# Reshaping a nanobody against a T cell receptor variable domain

The nanobody covered a face of beta strands and adjoining loops, where aromatic and aliphatic side chains lay among a few charged ones. This surface belonged to the target, T cell receptor alpha variable 14/delta variable 4.

Target sequence: MSLSSLLKVVTASLWLGPGIAQKITQTQPGMFVQEKEAVTLDCTYDTSDPSYGLFWYKQPSSGEMIFLIYQGSYDQQNATEGRYSLNFQKARKSANLVISASQLGDSAMYFCAMRE

Starting nanobody: QVQLVESGGGSVQAGGSLRLSCVASGDTLRIIAMGWFRQAPGKEREGVAALIWFPGITYYADSVKGRFTVSLDNAKNTVYLQMNSLKPEDTALYYCAARRPRRYVDPLGDEYDYWGQGTQVTVSA

The two are predicted to dock like this:
């Protein structure tokens, strides 16, 4: 049965800093999510630098990379932008993306990236 | 607060080359794109080249494609503009610009957050 209200979300690991390729882990396999439901995409990272920035991007099937949301390590509040929010847990080194009220247009590959 | 300092401008004969540099300092971790713009006397400022830090995509105005190359030395927080096969119409004040994270912005549009003071490029026939 084809369920047109389901979304496919895929995550990949990326590091976006000088000299070191992989300091971020996104281990979720692709998932299907009902339209209008919230989805959480996991991101954990590894750094000894107290100053860094975390970025989320999506890449729909059309191929372009679309910036979604940014979190600085010293920002006082978790980042929020439209239907996107970050669950930033600095002590756990995680920056999970929450997409509220998911839409069919949210189907994409999602990337977490860190700059330090 | 981000500060941008351009260098490398000068005078050159048509067909020559120049390499511009732009050093970023301050809160550079928030920068996700850097661009080069130029303004000739009596003309509007126009985007020349841009580099989106992730995943390293470059964009060029049609008038400079194949002649100009933008590149990044991330360790030095420095973006370069290599300008080859220069023409008199490339004469302008060249500005470096940097952009904070935003969802969707034209890379060659002038909605950048931080701007340098410019470096002059003069190309004589």
């Amino acid at each position: 049965m084809s369920l047109s209200s389901l979304l496919k979300v895929v995550t990949a690991s990326l590091w976006l800093g000088p000299g070191i390729a992989q300091k971020i882990t996104q281990t979720q396999p692709g998932m299907f999510v009902q339209e209008k439901e919230a989805v959480t995409l996991d991101c954990t990272y590894d750094t000894s630098d107290p100053s860094y920035g975390l970025f989320w991007y999506k890449q729909p099937s059309s191929g372009e990379m679309i910036f979604l949301i940014y979190q600085g390590s010293y920002d006082q509040q978790n980042a929020t932008e439209g239907r996107y929010s970050l669950n930033f847990q600095k002590a756990r080194k995680s920056a999970n993306l929450v997409i509220s009220a998911s839409q069919l247009g949210d189907s994409a590959m999602y990337f977490c990236a860190m700059r330090e | 607060q981000v500060q941008l300092v351009e260098s490398g401008g000068g005078s050159v004969q048509a067909g020559g080359s120049l390499r511009l540099s732009c050093v970023a300092s301050g809160d550079t971790l928030r920068i996700i794109a850097m661009g080069w713009f130029r303004q000739a006397p009596g003309k509007e400022r126009e985007g020349v080249a841009a580099l989106i830090w992730f995943p390293g995509i470059t964009y060029y105005a049609d008038s400079v494609k194949g002649r100009f190359t933008v590149s990044l030395d991330n360790a030095k927080n420095t973006v370069y503009l290599q300008m080859n096969s220069l023409k008199p119409e490339d004469t302008a004040l060249y500005y470096c610009a940097a952009r904070r994270p935003r969802r969707y912005v034209d890379p060659l549009g002038d909605e950048y957050d931080y701007w340098g003071q410019g470096t002059q490029v003069t190309v004589s026939a």

Numbering runs sequentially along each chain, without an antibody scheme, and residues are the binder's unless marked as the target's. All structures and binding changes came from a model's predictions, and none was measured.

At the start, the binder's CDR1 loop reached target Tyr52, Tyr70 and Arg115. CDR2 lay against a largely hydrophobic patch including target Phe55, Tyr57 and Met65, while CDR3 met target Phe67, Leu68 and Glu81. Each step made one swap in the running best, initially the starting design.

## Step 1: p.Arg102Ser

Once p.Arg102Ser was introduced, predicted binding became neither tighter nor weaker. Arg102 in CDR3 only grazed target Phe67, and serine did the same, suggesting that arginine's length and charge contributed little here. The swap was not kept.

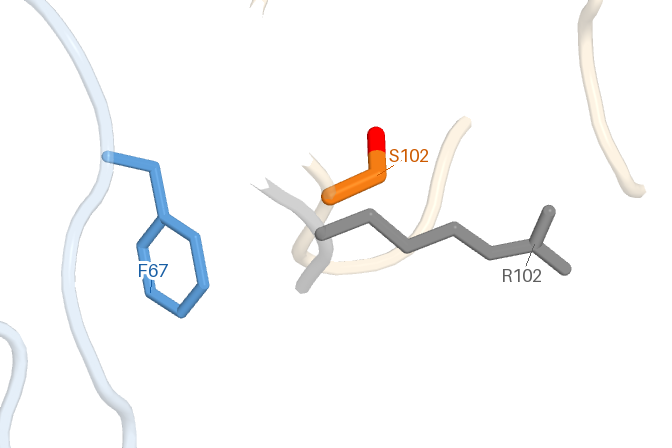
The p.Arg102Ser swap, with the old side chain in gray, the new one in orange and target Phe67 in blue. The close-ups each come from a single predicted structure, whose polar contacts are dashed; the text counts only contacts that most of the models share.

## Step 2: p.Pro101Trp

Introducing p.Pro101Trp brought a decline in predicted binding. Pro101 in CDR3 had rested against target Phe67 and Tyr70, whereas the tryptophan variant could not be placed reliably. A compact ring that restrains the loop may have suited this spot better than a bulky indole. Proline stayed.

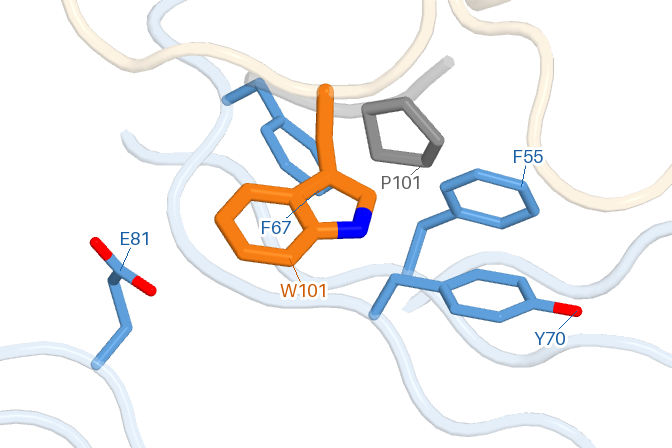
The p.Pro101Trp swap with target Phe55, Phe67, Tyr70 and Glu81.

## Step 3: p.Trp53Glu

The p.Trp53Glu variant was predicted to be a worse binder than the running best. Trp53 in CDR2 had lain against target Leu16, Phe55 and Arg115, and the variant's position was uncertain. Although glutamate can pair with arginine, it probably could not replace tryptophan's broad nonpolar surface. Tryptophan was retained.

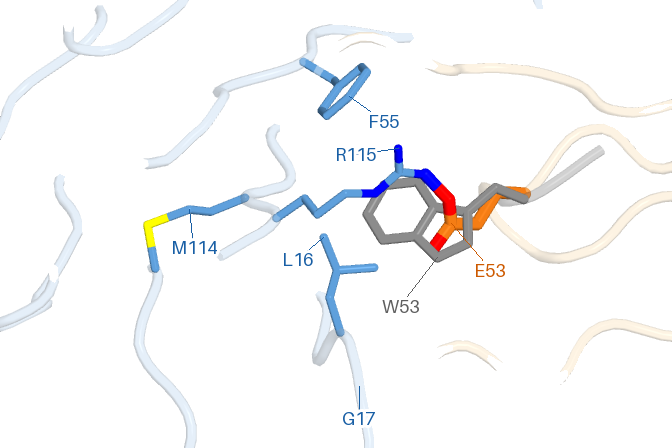
The p.Trp53Glu swap with target Leu16, Phe55, Met114 and Arg115.

## Step 4: p.Pro55Leu

Modelling p.Pro55Leu suggested poorer binding to the target. Pro55 in CDR2 had touched target Met65, but leucine yielded no dependable arrangement. Since leucine is also nonpolar, proline's shape or its hold on the backbone may have been what mattered. The swap was dropped.

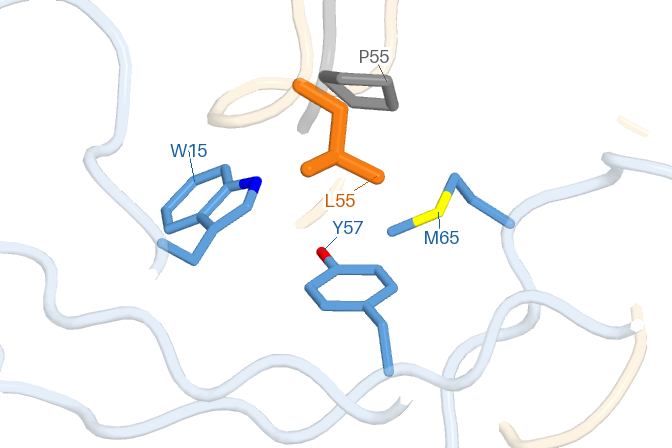
The p.Pro55Leu swap with target Trp15, Tyr57 and Met65.

## Step 5: p.Ile32Ala

Compared with the running best, p.Ile32Ala produced tighter predicted binding. Ile32 in CDR1 had pressed against target Phe55 and Phe67, while alanine merely brushed target Tyr57 and Arg115. Elsewhere, Trp53 gained contact with target Ala113 and Met114, and Pro101 traded target Tyr70 for target Phe55.

Trimming the branched side chain apparently let the neighbouring loops settle onto the strands, so a residue that made contacts may also have been in the way. Ala32 was carried forward.

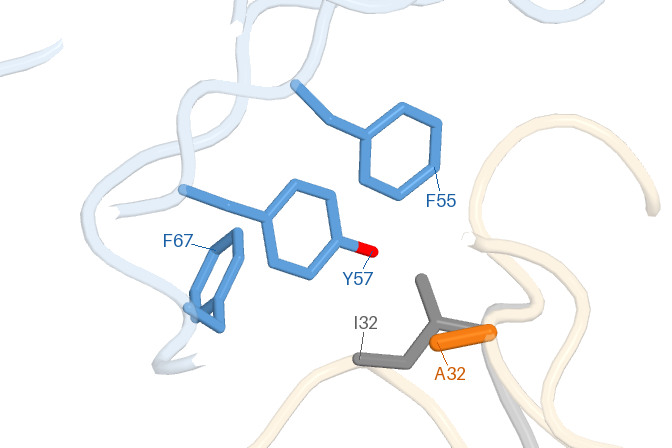
The p.Ile32Ala swap with target Phe55, Tyr57 and Phe67.

## Step 6: p.Phe54Tyr

With p.Phe54Tyr in place, the nanobody became a much weaker binder in the prediction. Phe54 in CDR2 had nestled among target Leu14, Tyr57, Met65, Phe111 and Ala113. The tyrosine variant had no trustworthy placement, perhaps because this hydrophobic pocket offered its hydroxyl too little room or no suitable partner. Phenylalanine stayed.

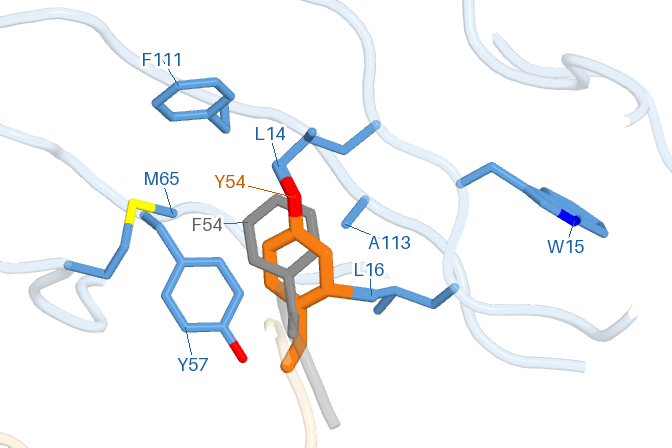
The p.Phe54Tyr swap with target Leu14, Tyr57, Met65, Phe111 and Ala113.

## Step 7: p.Leu108Phe

Introducing p.Leu108Phe gave no real shift in computed binding. Neither side chain at this CDR3 position made lasting contact with the target, so the ring presumably had nothing to engage. The running best kept leucine.

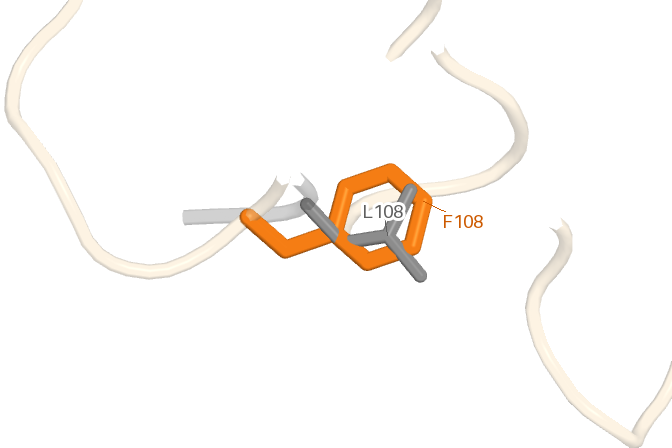
The p.Leu108Phe swap, with no target residue near enough to draw.

## Step 8: p.Trp53Leu

The p.Trp53Leu variant was modelled as a far worse binder than the running best. Trp53 had by now spanned target Phe55, Ala113, Met114 and Arg115, of which leucine reached only the arginine. A backbone hydrogen bond from Thr28 to target Arg115 did not compensate. Together with the glutamate result, this implied that the site favored a large, flat ring, and that hydrophobicity alone was insufficient. Tryptophan remained.

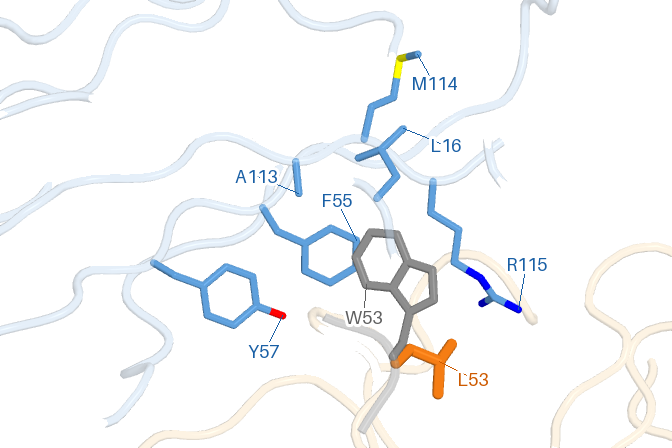
The p.Trp53Leu swap with target Phe55, Ala113, Met114 and Arg115.

## Step 9: p.Phe54Val

Modelling p.Phe54Val pointed to much poorer binding. Phenylalanine had occupied the pocket around target Tyr57, Met65 and Phe111, and with valine the binder could not be positioned convincingly. Valine was probably too short to fill it. As tyrosine had also fared badly, both size and polarity seemed to count. The swap was discarded.

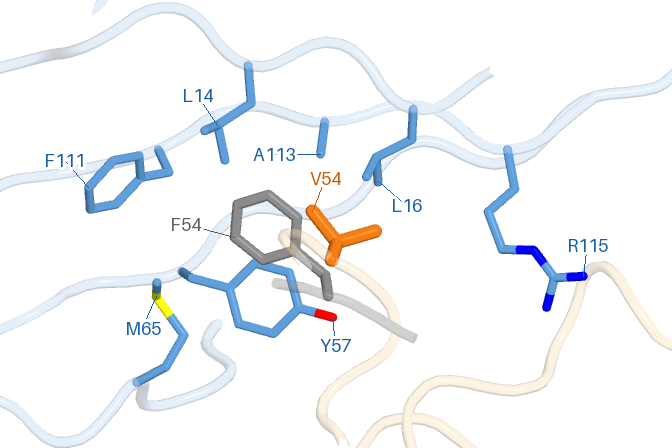
The p.Phe54Val swap with target Leu14, Tyr57, Met65, Phe111 and Ala113.

## Step 10: p.Arg30Thr

Set against the running best, p.Arg30Thr produced looser predicted binding. Arg30 in CDR1 had leaned on target Tyr70 and formed a salt bridge with target Asp75. Threonine kept only the tyrosine contact. Because length, shape and charge changed together, the missing bridge could not be singled out as the cause. Arginine stayed.

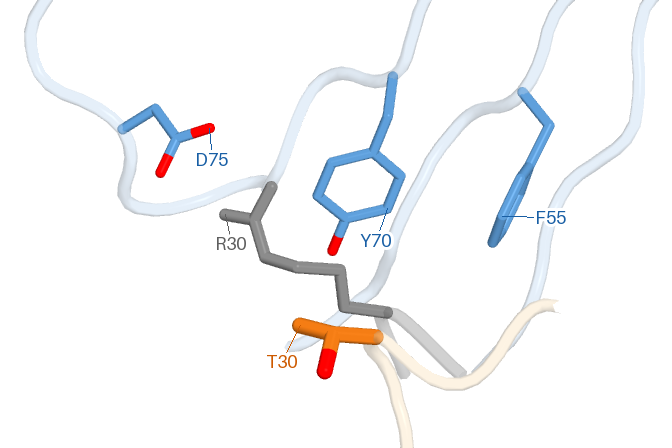
The p.Arg30Thr swap with target Phe55, Tyr70 and Asp75.

## Step 11: p.Arg100Tyr

Once p.Arg100Tyr was introduced, the nanobody was predicted to bind more tightly. Neither residue at this CDR3 position touched the target consistently, and Arg30 lost its salt bridge with target Asp75. The contacts did not explain the gain, though they suggested that the bridge was dispensable. Tyr100 joined Ala32 in the running best.

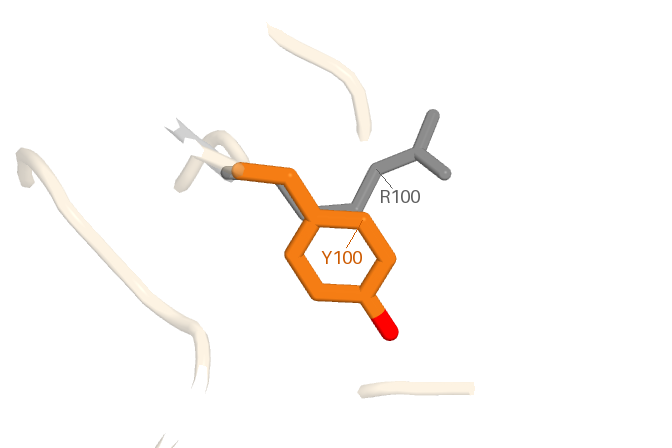
The p.Arg100Tyr swap, with no target residue near enough to draw.

## Step 12: p.Leu29Gln

Introducing p.Leu29Gln brought an improvement in computed binding. Leu29 in CDR1 had sat against target Ser51, Tyr52, Arg115 and Glu116. Glutamine gave up the glutamate contact, stayed against the tyrosine and arginine, and formed a hydrogen bond with the serine. Its amide plausibly matched these polar neighbours better than leucine's hydrocarbon tip. Gln29 was carried forward.

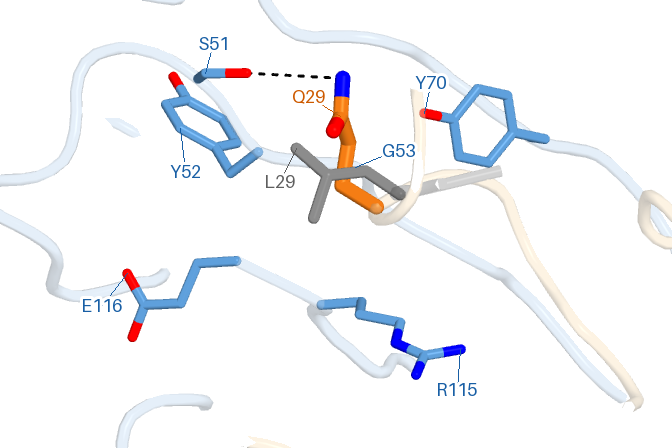
The p.Leu29Gln swap with target Ser51, Tyr52, Arg115 and Glu116.

## Step 13: p.Arg30Tyr

The p.Arg30Tyr variant was expected to bind far worse than the running best. Tyrosine met target Tyr70, as arginine had. However, Gln29 lost its contact with target Arg115, to which Thr28 gained a backbone hydrogen bond. A rigid ring replacing a flexible chain may have shifted how CDR1 sat. The swap was not kept.

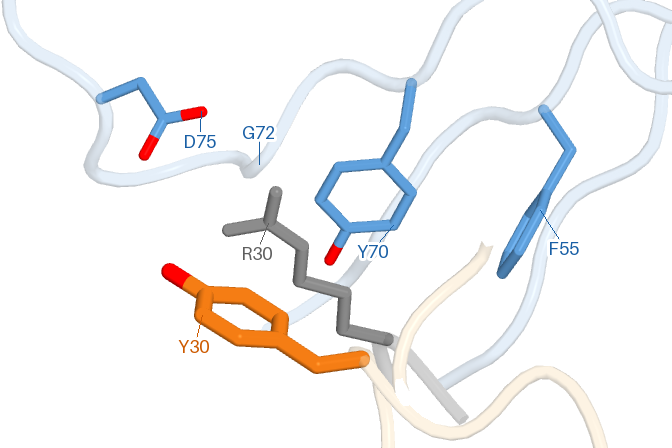
The p.Arg30Tyr swap with target Phe55, Tyr70, Gly72 and Asp75.

## Step 14: p.Ile31Trp

Modelling p.Ile31Trp suggested much poorer binding. Ile31 in CDR1 had made a backbone hydrogen bond to target Arg115, whereas tryptophan simply lay against that residue. The same arginine gained hydrogen bonds with the Thr28 backbone and framework Asn77, but lost contact with Gln29. The added bulk probably disturbed the loop's fit, showing how a side-chain swap can cost a backbone interaction. Isoleucine stayed.

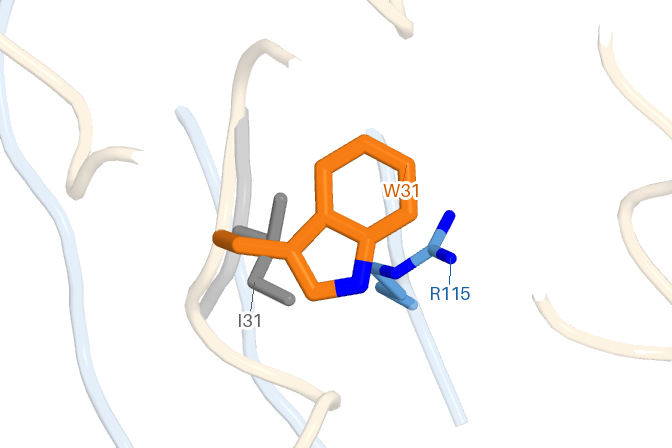
The p.Ile31Trp swap with target Arg115.

## Step 15: p.Arg30Ile

Relative to the running best, p.Arg30Ile produced far looser predicted binding. Isoleucine preserved the contact with target Tyr70, but Gln29 again parted from target Arg115 as the Thr28 backbone bonded to it. Threonine, tyrosine and isoleucine all reached target Tyr70 and all fared worse, so arginine's length, flexibility or charge seemed to offer something beyond that contact. Arginine was retained.

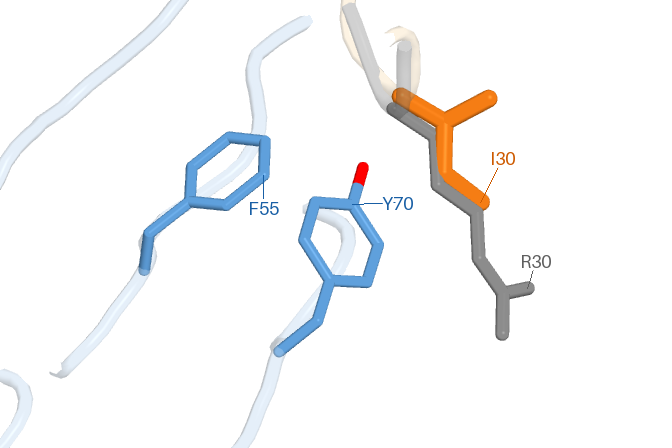
The p.Arg30Ile swap with target Phe55 and Tyr70.

## The final design: p.Leu29Gln + p.Ile32Ala + p.Arg100Tyr

The overall best design was predicted to bind far better than the starting nanobody, with moderate confidence in its modelled interface.

Final sequence: QVQLVESGGGSVQAGGSLRLSCVASGDTQRIAAMGWFRQAPGKEREGVAALIWFPGITYYADSVKGRFTVSLDNAKNTVYLQMNSLKPEDTALYYCAARYPRRYVDPLGDEYDYWGQGTQVTVSA

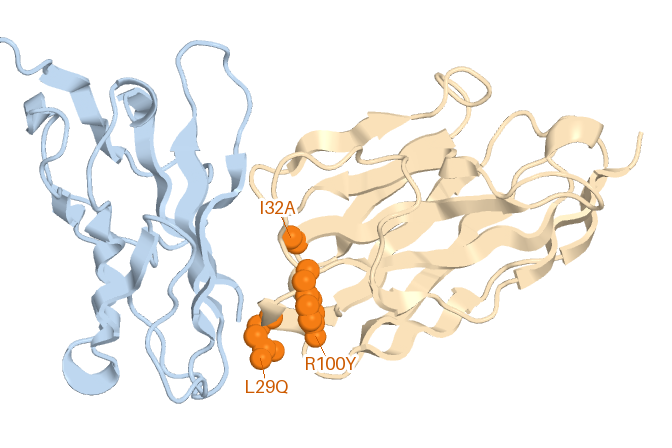
The whole final complex, with the target in pale blue, the binder in pale orange and the side chains of p.Leu29Gln + p.Ile32Ala + p.Arg100Tyr as orange spheres.

## What this target wanted from a binder

The predictions favored an aromatic core in CDR2, with broad Trp53 across target Phe55 and Ala113 to Arg115, and nonpolar Phe54 in the pocket around target Tyr57 and Phe111. Compact prolines suited binder position 55, on target Met65, and position 101, on target Phe55 and Phe67.

In CDR1, they favored a polar amide at 29 to bond with target Ser51, arginine at 30 against target Tyr70, isoleucine at 31 with its backbone bonded to target Arg115, and a small side chain at 32. In CDR3, tyrosine was preferred at 100 for no visible reason. Framework Asn74 bonded to target Arg115, and Arg103 and Tyr104 lay along the strand bearing target Ile66, but these were never varied.

The predictions argued against shrinking either CDR2 aromatic or making it more polar, putting bulkier residues at 31, 55 or 101, and replacing Arg30.